Student: The target is a PepSY domain-containing protein, and the binder is an antibody Fv, numbered sequentially along each chain. Where do they meet?

Target: MATQKEVLENLVNQDEVLYWAHKNGVNLEAFSGGFYVDHEWQVNIDTEGKIVSVERRLDEPREL

Starting design: VH: DVHLQESGPGLVKPSQSLSLTCYVTGYSDDDLYYETWIRQFPGNKLEWMGYIITESIIEYNPSLKNRISITRDTSKNQFFLKLNSVTAEDTASYYCAARLIDPYVFKDYWGQGTTLTVSS VL: QIVLTQSPAIMSASPGEKVTLTCSASSTVSSYGLYWYQQKPGSSPKLWIYSTSNLASGVPARFSGSGSGTSYSLTISSLEAEDGASYFCHQSSSGRWTFGGGTKLEIK

Structure prediction before any mutation:
Amino acid sequence: MATQKEVLENLVNQDEVLYWAHKNGVNLEAFSGGFYVDHEWQVNIDTEGKIVSVERRLDEPREL
Amino acid sequence: DVHLQESGPGLVKPSQSLSLTCYVTGYSDDDLYYETWIRQFPGNKLEWMGYIITESIIEYNPSLKNRISITRDTSKNQFFLKLNSVTAEDTASYYCAARLIDPYVFKDYWGQGTTLTVSS
Amino acid sequence: QIVLTQSPAIMSASPGEKVTLTCSASSTVSSYGLYWYQQKPGSSPKLWIYSTSNLASGVPARFSGSGSGTSYSLTISSLEAEDGASYFCHQSSSGRWTFGGGTKLEIK
Repeated sequence: MATQKEVLENLVNQDEVLYWAHKNGVNLEAFSGGFYVDHEWQVNIDTEGKIVSVERRLDEPREL
Repeated sequence: DVHLQESGPGLVKPSQSLSLTCYVTGYSDDDLYYETWIRQFPGNKLEWMGYIITESIIEYNPSLKNRISITRDTSKNQFFLKLNSVTAEDTASYYCAARLIDPYVFKDYWGQGTTLTVSS
Repeated sequence: QIVLTQSPAIMSASPGEKVTLTCSASSTVSSYGLYWYQQKPGSSPKLWIYSTSNLASGVPARFSGSGSGTSYSLTISSLEAEDGASYFCHQSSSGRWTFGGGTKLEIK
């Protein structure tokens, strides 16, 4: 079974991220460079709309 | 299937705000859409204004970012445009549109458009 | 923002002619997110071609699209009178969408 990071790394563009998150009930939050996924992953998207990296989120919002 | 219709005042005075509502029918329960505002100026140029997907995923045209707000009411299948501090340059036809978010199925739906005039 | 340039702004052609409309992007655009819209007077724009080369439902087979990178085109192999309209290219591959300035195609 693929990890969430592995799933995200195999997605190609913004629409695939949005579609996948919607179908799986996964939380998304937009920022200027892409999406945060379940408050844990940062999906970086380039100016062509391609996913260029998936990283553990560095600027996590406070969970209160 | 999916139908959109814009509603708004038609005429707004300079420096005031315009507010438009998009009424939607026919959404499928499991589908997600870019709920979008687009305007068309005299001379036919189109300008994307912004979209909302969820209350937490909103994008605006950078040229409008300080003046625009797009919101939605999930319970009523309605979404809204507010544009502050209008001038004559904001006179245009305003469209709402919904684009299906699906990597394999490409569909979008447009309202008929509503003309907004900013009186001088 | 990615700027889409369509030239010329107005083009005239006769029925039966082959017509090619162009769209140039200021930077690379994904072919997946490059669209064409047709608009007739009094109507809203209609999706005509999606993802560079795929015809929307109901679009006649005489239409085709091609391109990659910064250069895209819409071709009508044999013009019909009903094809008179404005055509807009549109990119939605980035999170911020843009439209080209449009080409008005007039039938002689």

Tutor: Every structure and outcome here is predicted, and none is measured. The site centres on a target helix carrying Q14, D15, L18, Y19 and H22, covered mainly by the heavy chain. CDR-H2 also reaches a hydrophobic patch of target L28, A30 and F35, while the light chain meets the target loop around E48.

Student: The first trial combines heavy Y34N and P103I with light Y32H and S93Y. What happens?

Tutor: It ranks far lower than the start. Originally, heavy Y34 in CDR-H1 and light Y32 in CDR-L1 both hydrogen-bond to target D15, heavy P103 lies against target E16 and Y19, and light S93 bonds to the target's E48 loop. Shorter replacements for the tyrosines may not reach D15, but there is no reliable pose to confirm that.

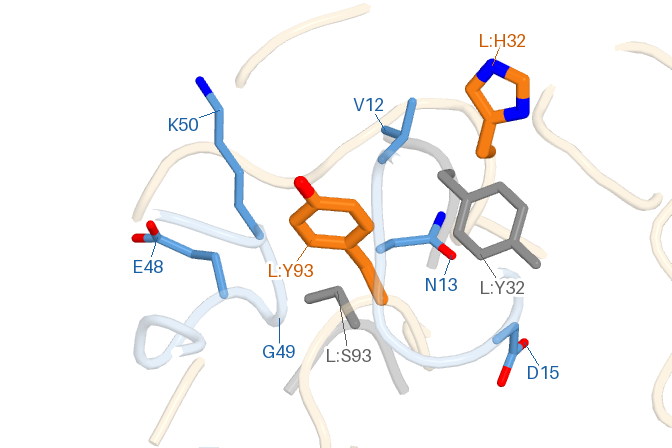
Light S93Y and Y32H near target N13, D15 and E48, with old side chains gray, new ones orange and target residues blue. Dashes in these pictures mark polar contacts in a single prediction; the discussion ignores those that don't recur across predictions.

Student: What about light S92D and S93Y, in CDR-L3?

Tutor: The modelled interface deteriorates sharply. Light S92 has no stable contact, while light S93 hydrogen-bonds to the target backbone at E48 and G49. The variant's placement is uncertain, so the contacts leave the drop unexplained.

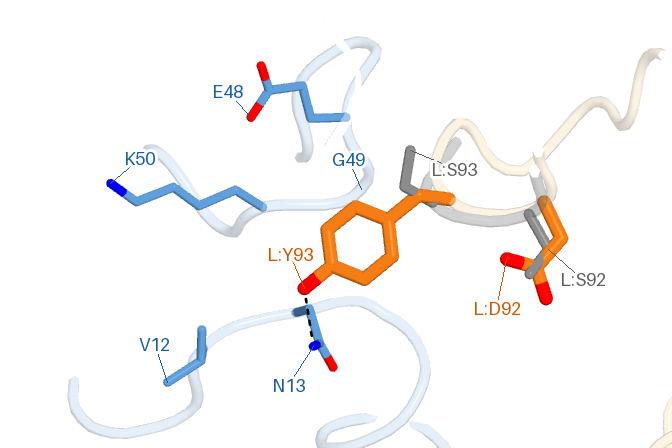
Light S93Y and S92D near target E48, G49 and K50.

Student: And heavy L32P and Y34F with light Y32V?

Tutor: That also ranks far below the start, with no dependable pose. Phenylalanine and valine lack the hydroxyls that suit target D15, and proline could distort CDR-H1 where heavy L32 meets target H22. Any of these might contribute.

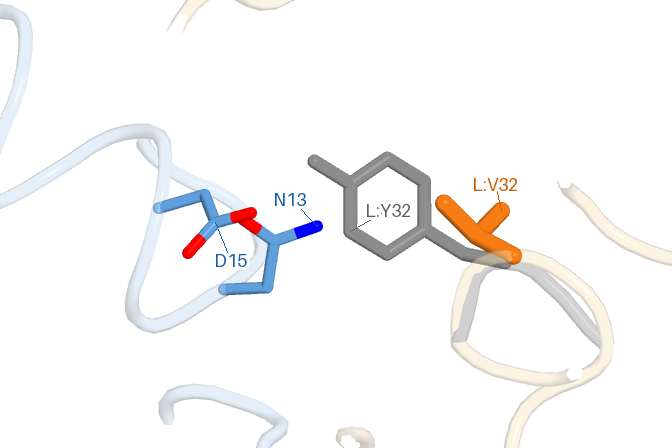
Light Y32V, overlaid on the earlier pose, beside target N13 and D15.

Student: How do heavy D31Y and light G95D fare?

Tutor: They rank lower. Heavy D31 only grazes target H22 and K23, and light G95 grazes target Q14. Losing a negative charge near that lysine may matter, though the new contacts cannot be assigned.

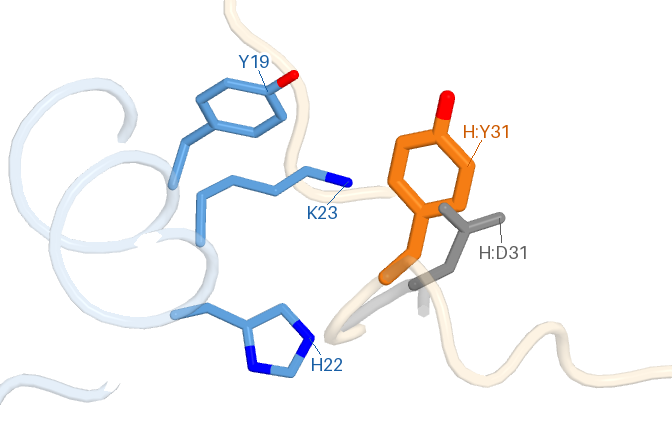
Heavy D31Y near target Y19, H22 and K23.

Student: What comes of heavy L32Y and I57L with light S94R?

Tutor: The modelled interface deteriorates. Heavy Y32 still meets target H22, heavy L57 keeps the hydrophobic patch and adds target E29, and light R94 reaches target I45. However, light S93 loses its backbone hydrogen bond with target G49, which may offset the added packing.

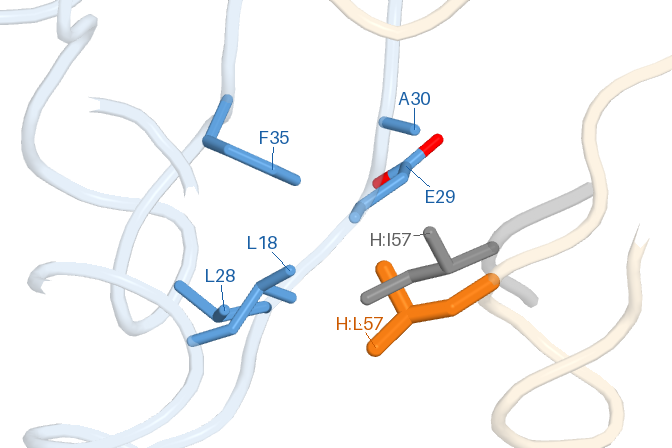
Heavy I57L beside target L28, E29, A30 and F35.

Student: And heavy D31Q and I53H with light G95E?

Tutor: This trial ranks much lower, leaving the start as the current lead. Heavy I53 in CDR-H2 rests on target L18, and a polar histidine plausibly suits that leucine less well. With three edits and no trustworthy pose, that remains an inference.

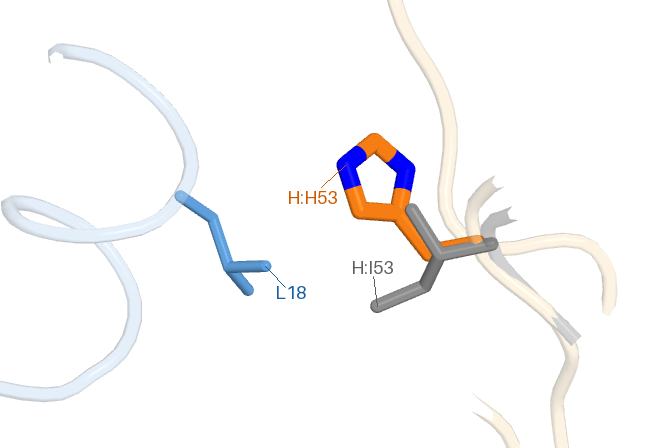
Heavy I53H, overlaid on the earlier pose, beside target L18.

Student: What about heavy S56L and I57A with light L34I and S93Y?

Tutor: The modelled interface improves greatly, and all four edits enter the current lead. Heavy position 56 trades a hydrogen bond to target L28's backbone for packing against target L28, E29 and F35, while the smaller heavy A57 just brushes target A30. Leucine seems to take over the hydrophobic patch from its neighbour. Light Y93 gives up the serine's hydrogen bonds, and neither new light residue holds a stable contact.

The pose also shifts. Heavy D31 gains a salt bridge with target K23, heavy L32 reaches target L18 and heavy I101 reaches target D15, while light T28 leaves target E48. No single edit can take the credit.

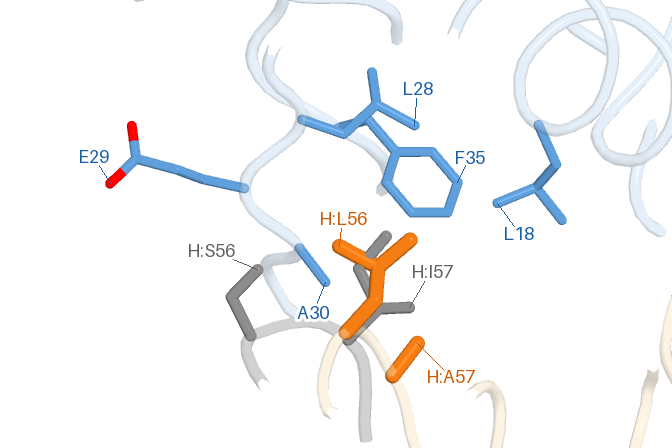
Heavy S56L and I57A beside target L28, E29, A30 and F35.

Student: From that lead, what do heavy D29T and L56M with light Y32T do?

Tutor: They rank far lower and leave the pose unresolved. Heavy D29 only skims target H22, but heavy L56 covers the patch and light Y32 now hydrogen-bonds to target N13. A flexible methionine and a short threonine may fill those roles poorly.

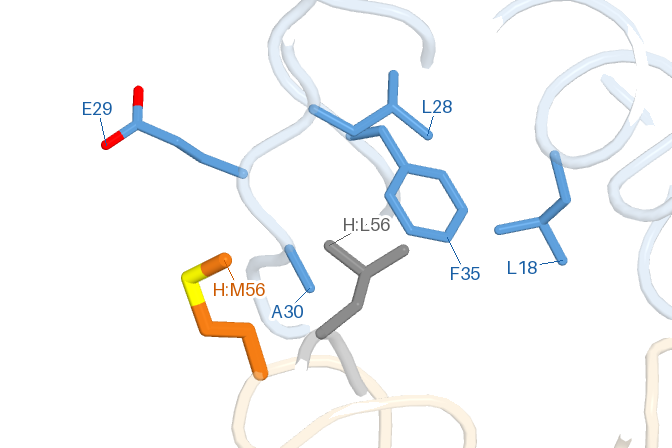
Heavy L56M, overlaid on the earlier pose, near target L28, E29 and F35.

Student: And heavy Y51H with heavy P103I?

Tutor: The modelled interface deteriorates badly. In CDR-H3, isoleucine meets target E16 and Y19 as proline does. In CDR-H2, histidine loses the tyrosine's hydrogen bond to target Q14, and heavy L56 comes away from target E29 and F35. That points toward CDR-H2, although neither edit is tested alone.

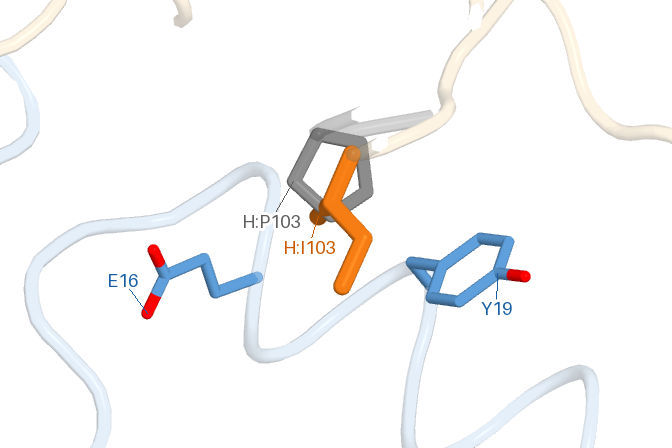
Heavy P103I beside target E16 and Y19.

Student: How about heavy L56Y and D102P with light R96I?

Tutor: It falls far down the ranking. In the current lead, heavy D102 lies against target Y19 and light R96 grazes target T47. Proline might bend CDR-H3, or tyrosine might crowd the patch that heavy L56 covers, but the pose is too uncertain to tell.

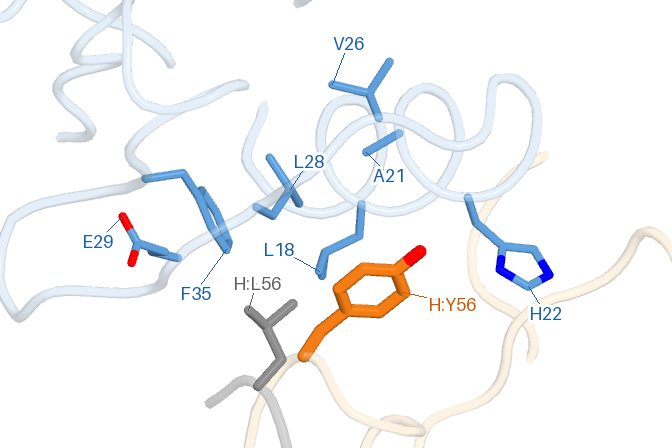
Heavy L56Y near target L18, L28 and F35.

Student: What follows from heavy D30N, L56D and I101V?

Tutor: A much lower rank, again without a settled pose. Heavy D30 bonds to target H22 and K23 through its backbone, which asparagine could preserve. Likelier costs are a charged aspartate against the hydrophobic patch and a shorter valine facing target D15 and L18.

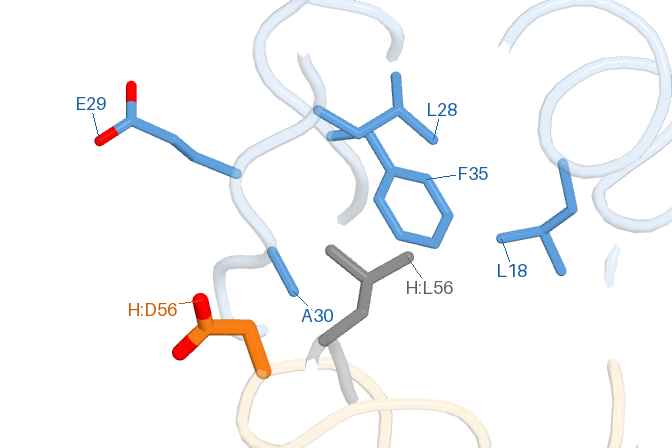
Heavy L56D, overlaid on the earlier pose, near target L28, E29 and F35.

Student: And heavy D108A with light S92D?

Tutor: This ranks higher and becomes the current lead. Neither position holds a target contact before or after, so the effect looks indirect. Heavy R99 gains a salt bridge with target D15, while heavy L32 leaves target L18. Removing an acid from CDR-H3 may free that arginine, though the light edit could also contribute.

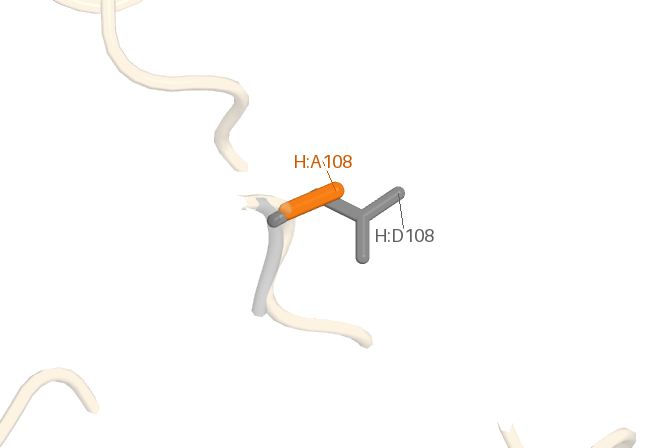
Heavy D108A, with no target residue close enough to draw.

Student: What do heavy L32F and light G95F bring?

Tutor: A large deterioration in the modelled interface. Heavy F32 adds target L18 to its H22 contact, and light F95 meets target Q14, I45, D46 and T47, where glycine has no lasting contact. But heavy D31 loses its salt bridge, and light R96 loses the packing and backbone hydrogen bond it now has with target T47. The rings may displace useful polar contacts.

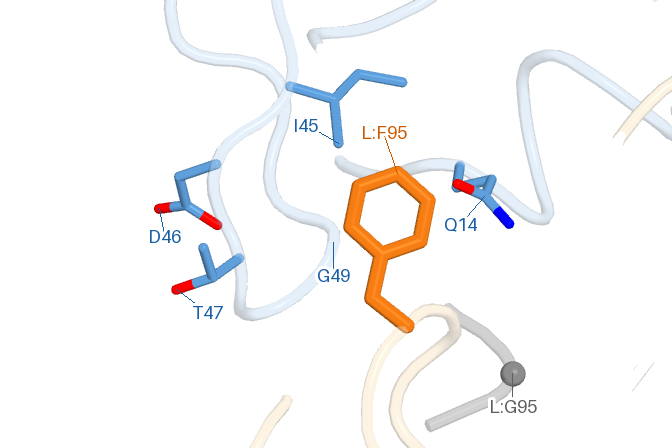
Light G95F near target Q14, I45 and T47, with the old binder overlaid on the new pose.

Student: And heavy Y34S and Y104D with light Y93I?

Tutor: They rank far lower. Light I93 keeps the packing that Y93 now makes on target E48, but heavy S34 loses target Q14, D15 and L18, and heavy D104 loses target Y19. Heavy I53 and L56 also shed packing. Serine keeps a hydroxyl but probably lacks tyrosine's reach.

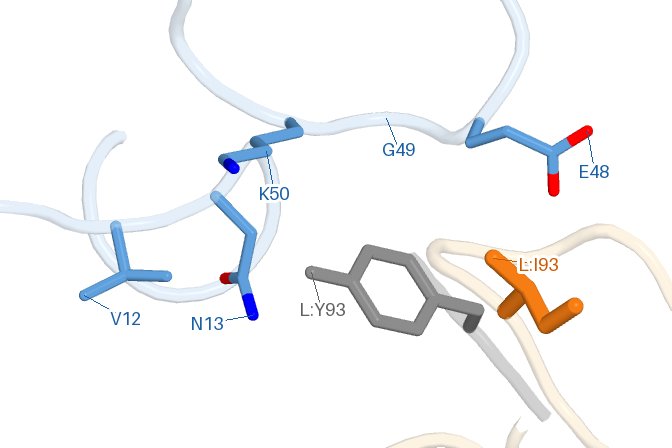
Light Y93I near target E48, G49 and K50.

Student: What about heavy L32N with light S94L and R96N?

Tutor: The modelled interface deteriorates steeply. Heavy N32 stays on target H22, light position 94 exchanges target Q14 for N13 and D15, and light Y93 gains a hydrogen bond to target E48's backbone. Light N96, however, lets go of target T47. That loss, or a nonpolar leucine beside charged D15, may be responsible.

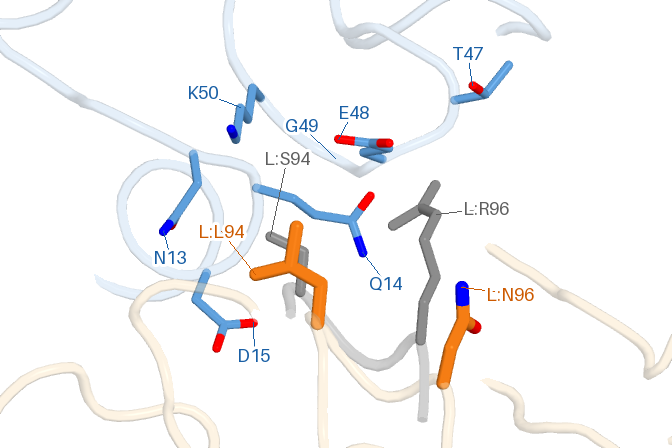
Light S94L and R96N near target Q14, D15 and T47.

Student: And heavy Y104E and F106Y with light G33P?

Tutor: The design ranks higher, and all three edits are kept. Heavy E104 gives up packing on target Y19, and none of the new residues contacts the target steadily. In CDR-L1, light S31 gains a hydrogen bond to target K50, while light Y32 lies against that lysine and bonds to target E48's backbone. Proline may shape this loop, though its effect is not isolated. The gain comes despite losing heavy D31's salt bridge and light R96's packing on target T47.

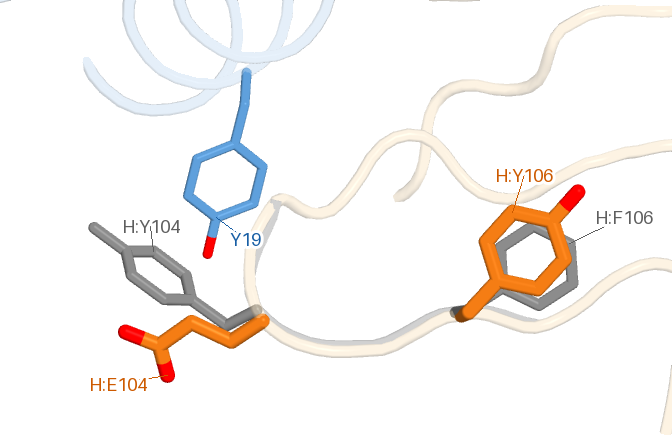
Heavy Y104E and F106Y near target Y19.

Student: Which design is best overall?

Tutor: This last lead, which ranks far above the start and has a confidently predicted interface. It carries heavy S56L, I57A, Y104E, F106Y and D108A, with light G33P, L34I, S92D and S93Y. Those last two rank far lower as a pair on the starting design, so context appears to matter.

Final design: VH: DVHLQESGPGLVKPSQSLSLTCYVTGYSDDDLYYETWIRQFPGNKLEWMGYIITELAIEYNPSLKNRISITRDTSKNQFFLKLNSVTAEDTASYYCAARLIDPEVYKAYWGQGTTLTVSS VL: QIVLTQSPAIMSASPGEKVTLTCSASSTVSSYPIYWYQQKPGSSPKLWIYSTSNLASGVPARFSGSGSGTSYSLTISSLEAEDGASYFCHQDYSGRWTFGGGTKLEIK

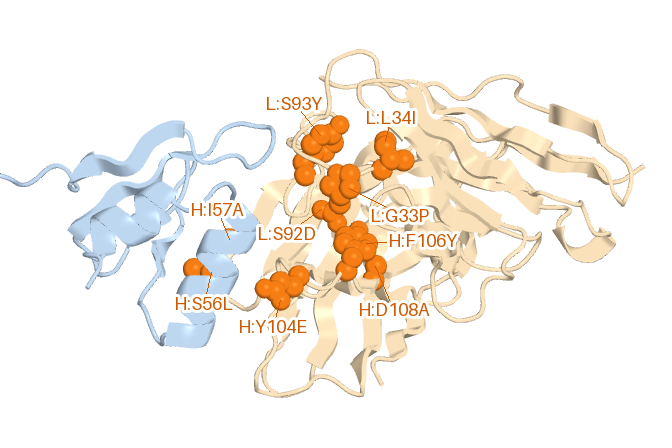
The final complex, with the target pale blue, the binder pale orange and side chains that differ from the start as orange spheres.

Student: So what does this target want from a binder?

Tutor: The predictions favor polar partners for target Q14 and D15: tyrosines at heavy 34 and 51, arginine at heavy 99 and serine at light 94. Along the helix, they favor nonpolar packing from heavy L32, I53, I101 and P103 around target L18, Y19 and H22. Leucine at heavy 56, beside a small alanine, suits target L28 and F35, while light S31, Y32 and R96 supply hydrogen bonds to the target loop from T47 to K50.

They disfavor combinations that replace those heavy tyrosines, swap heavy L56 for methionine, tyrosine or aspartate, or add bulk at light 94 or 95 at the expense of polar contacts. Since every trial changes several residues, each of these preferences is an inference.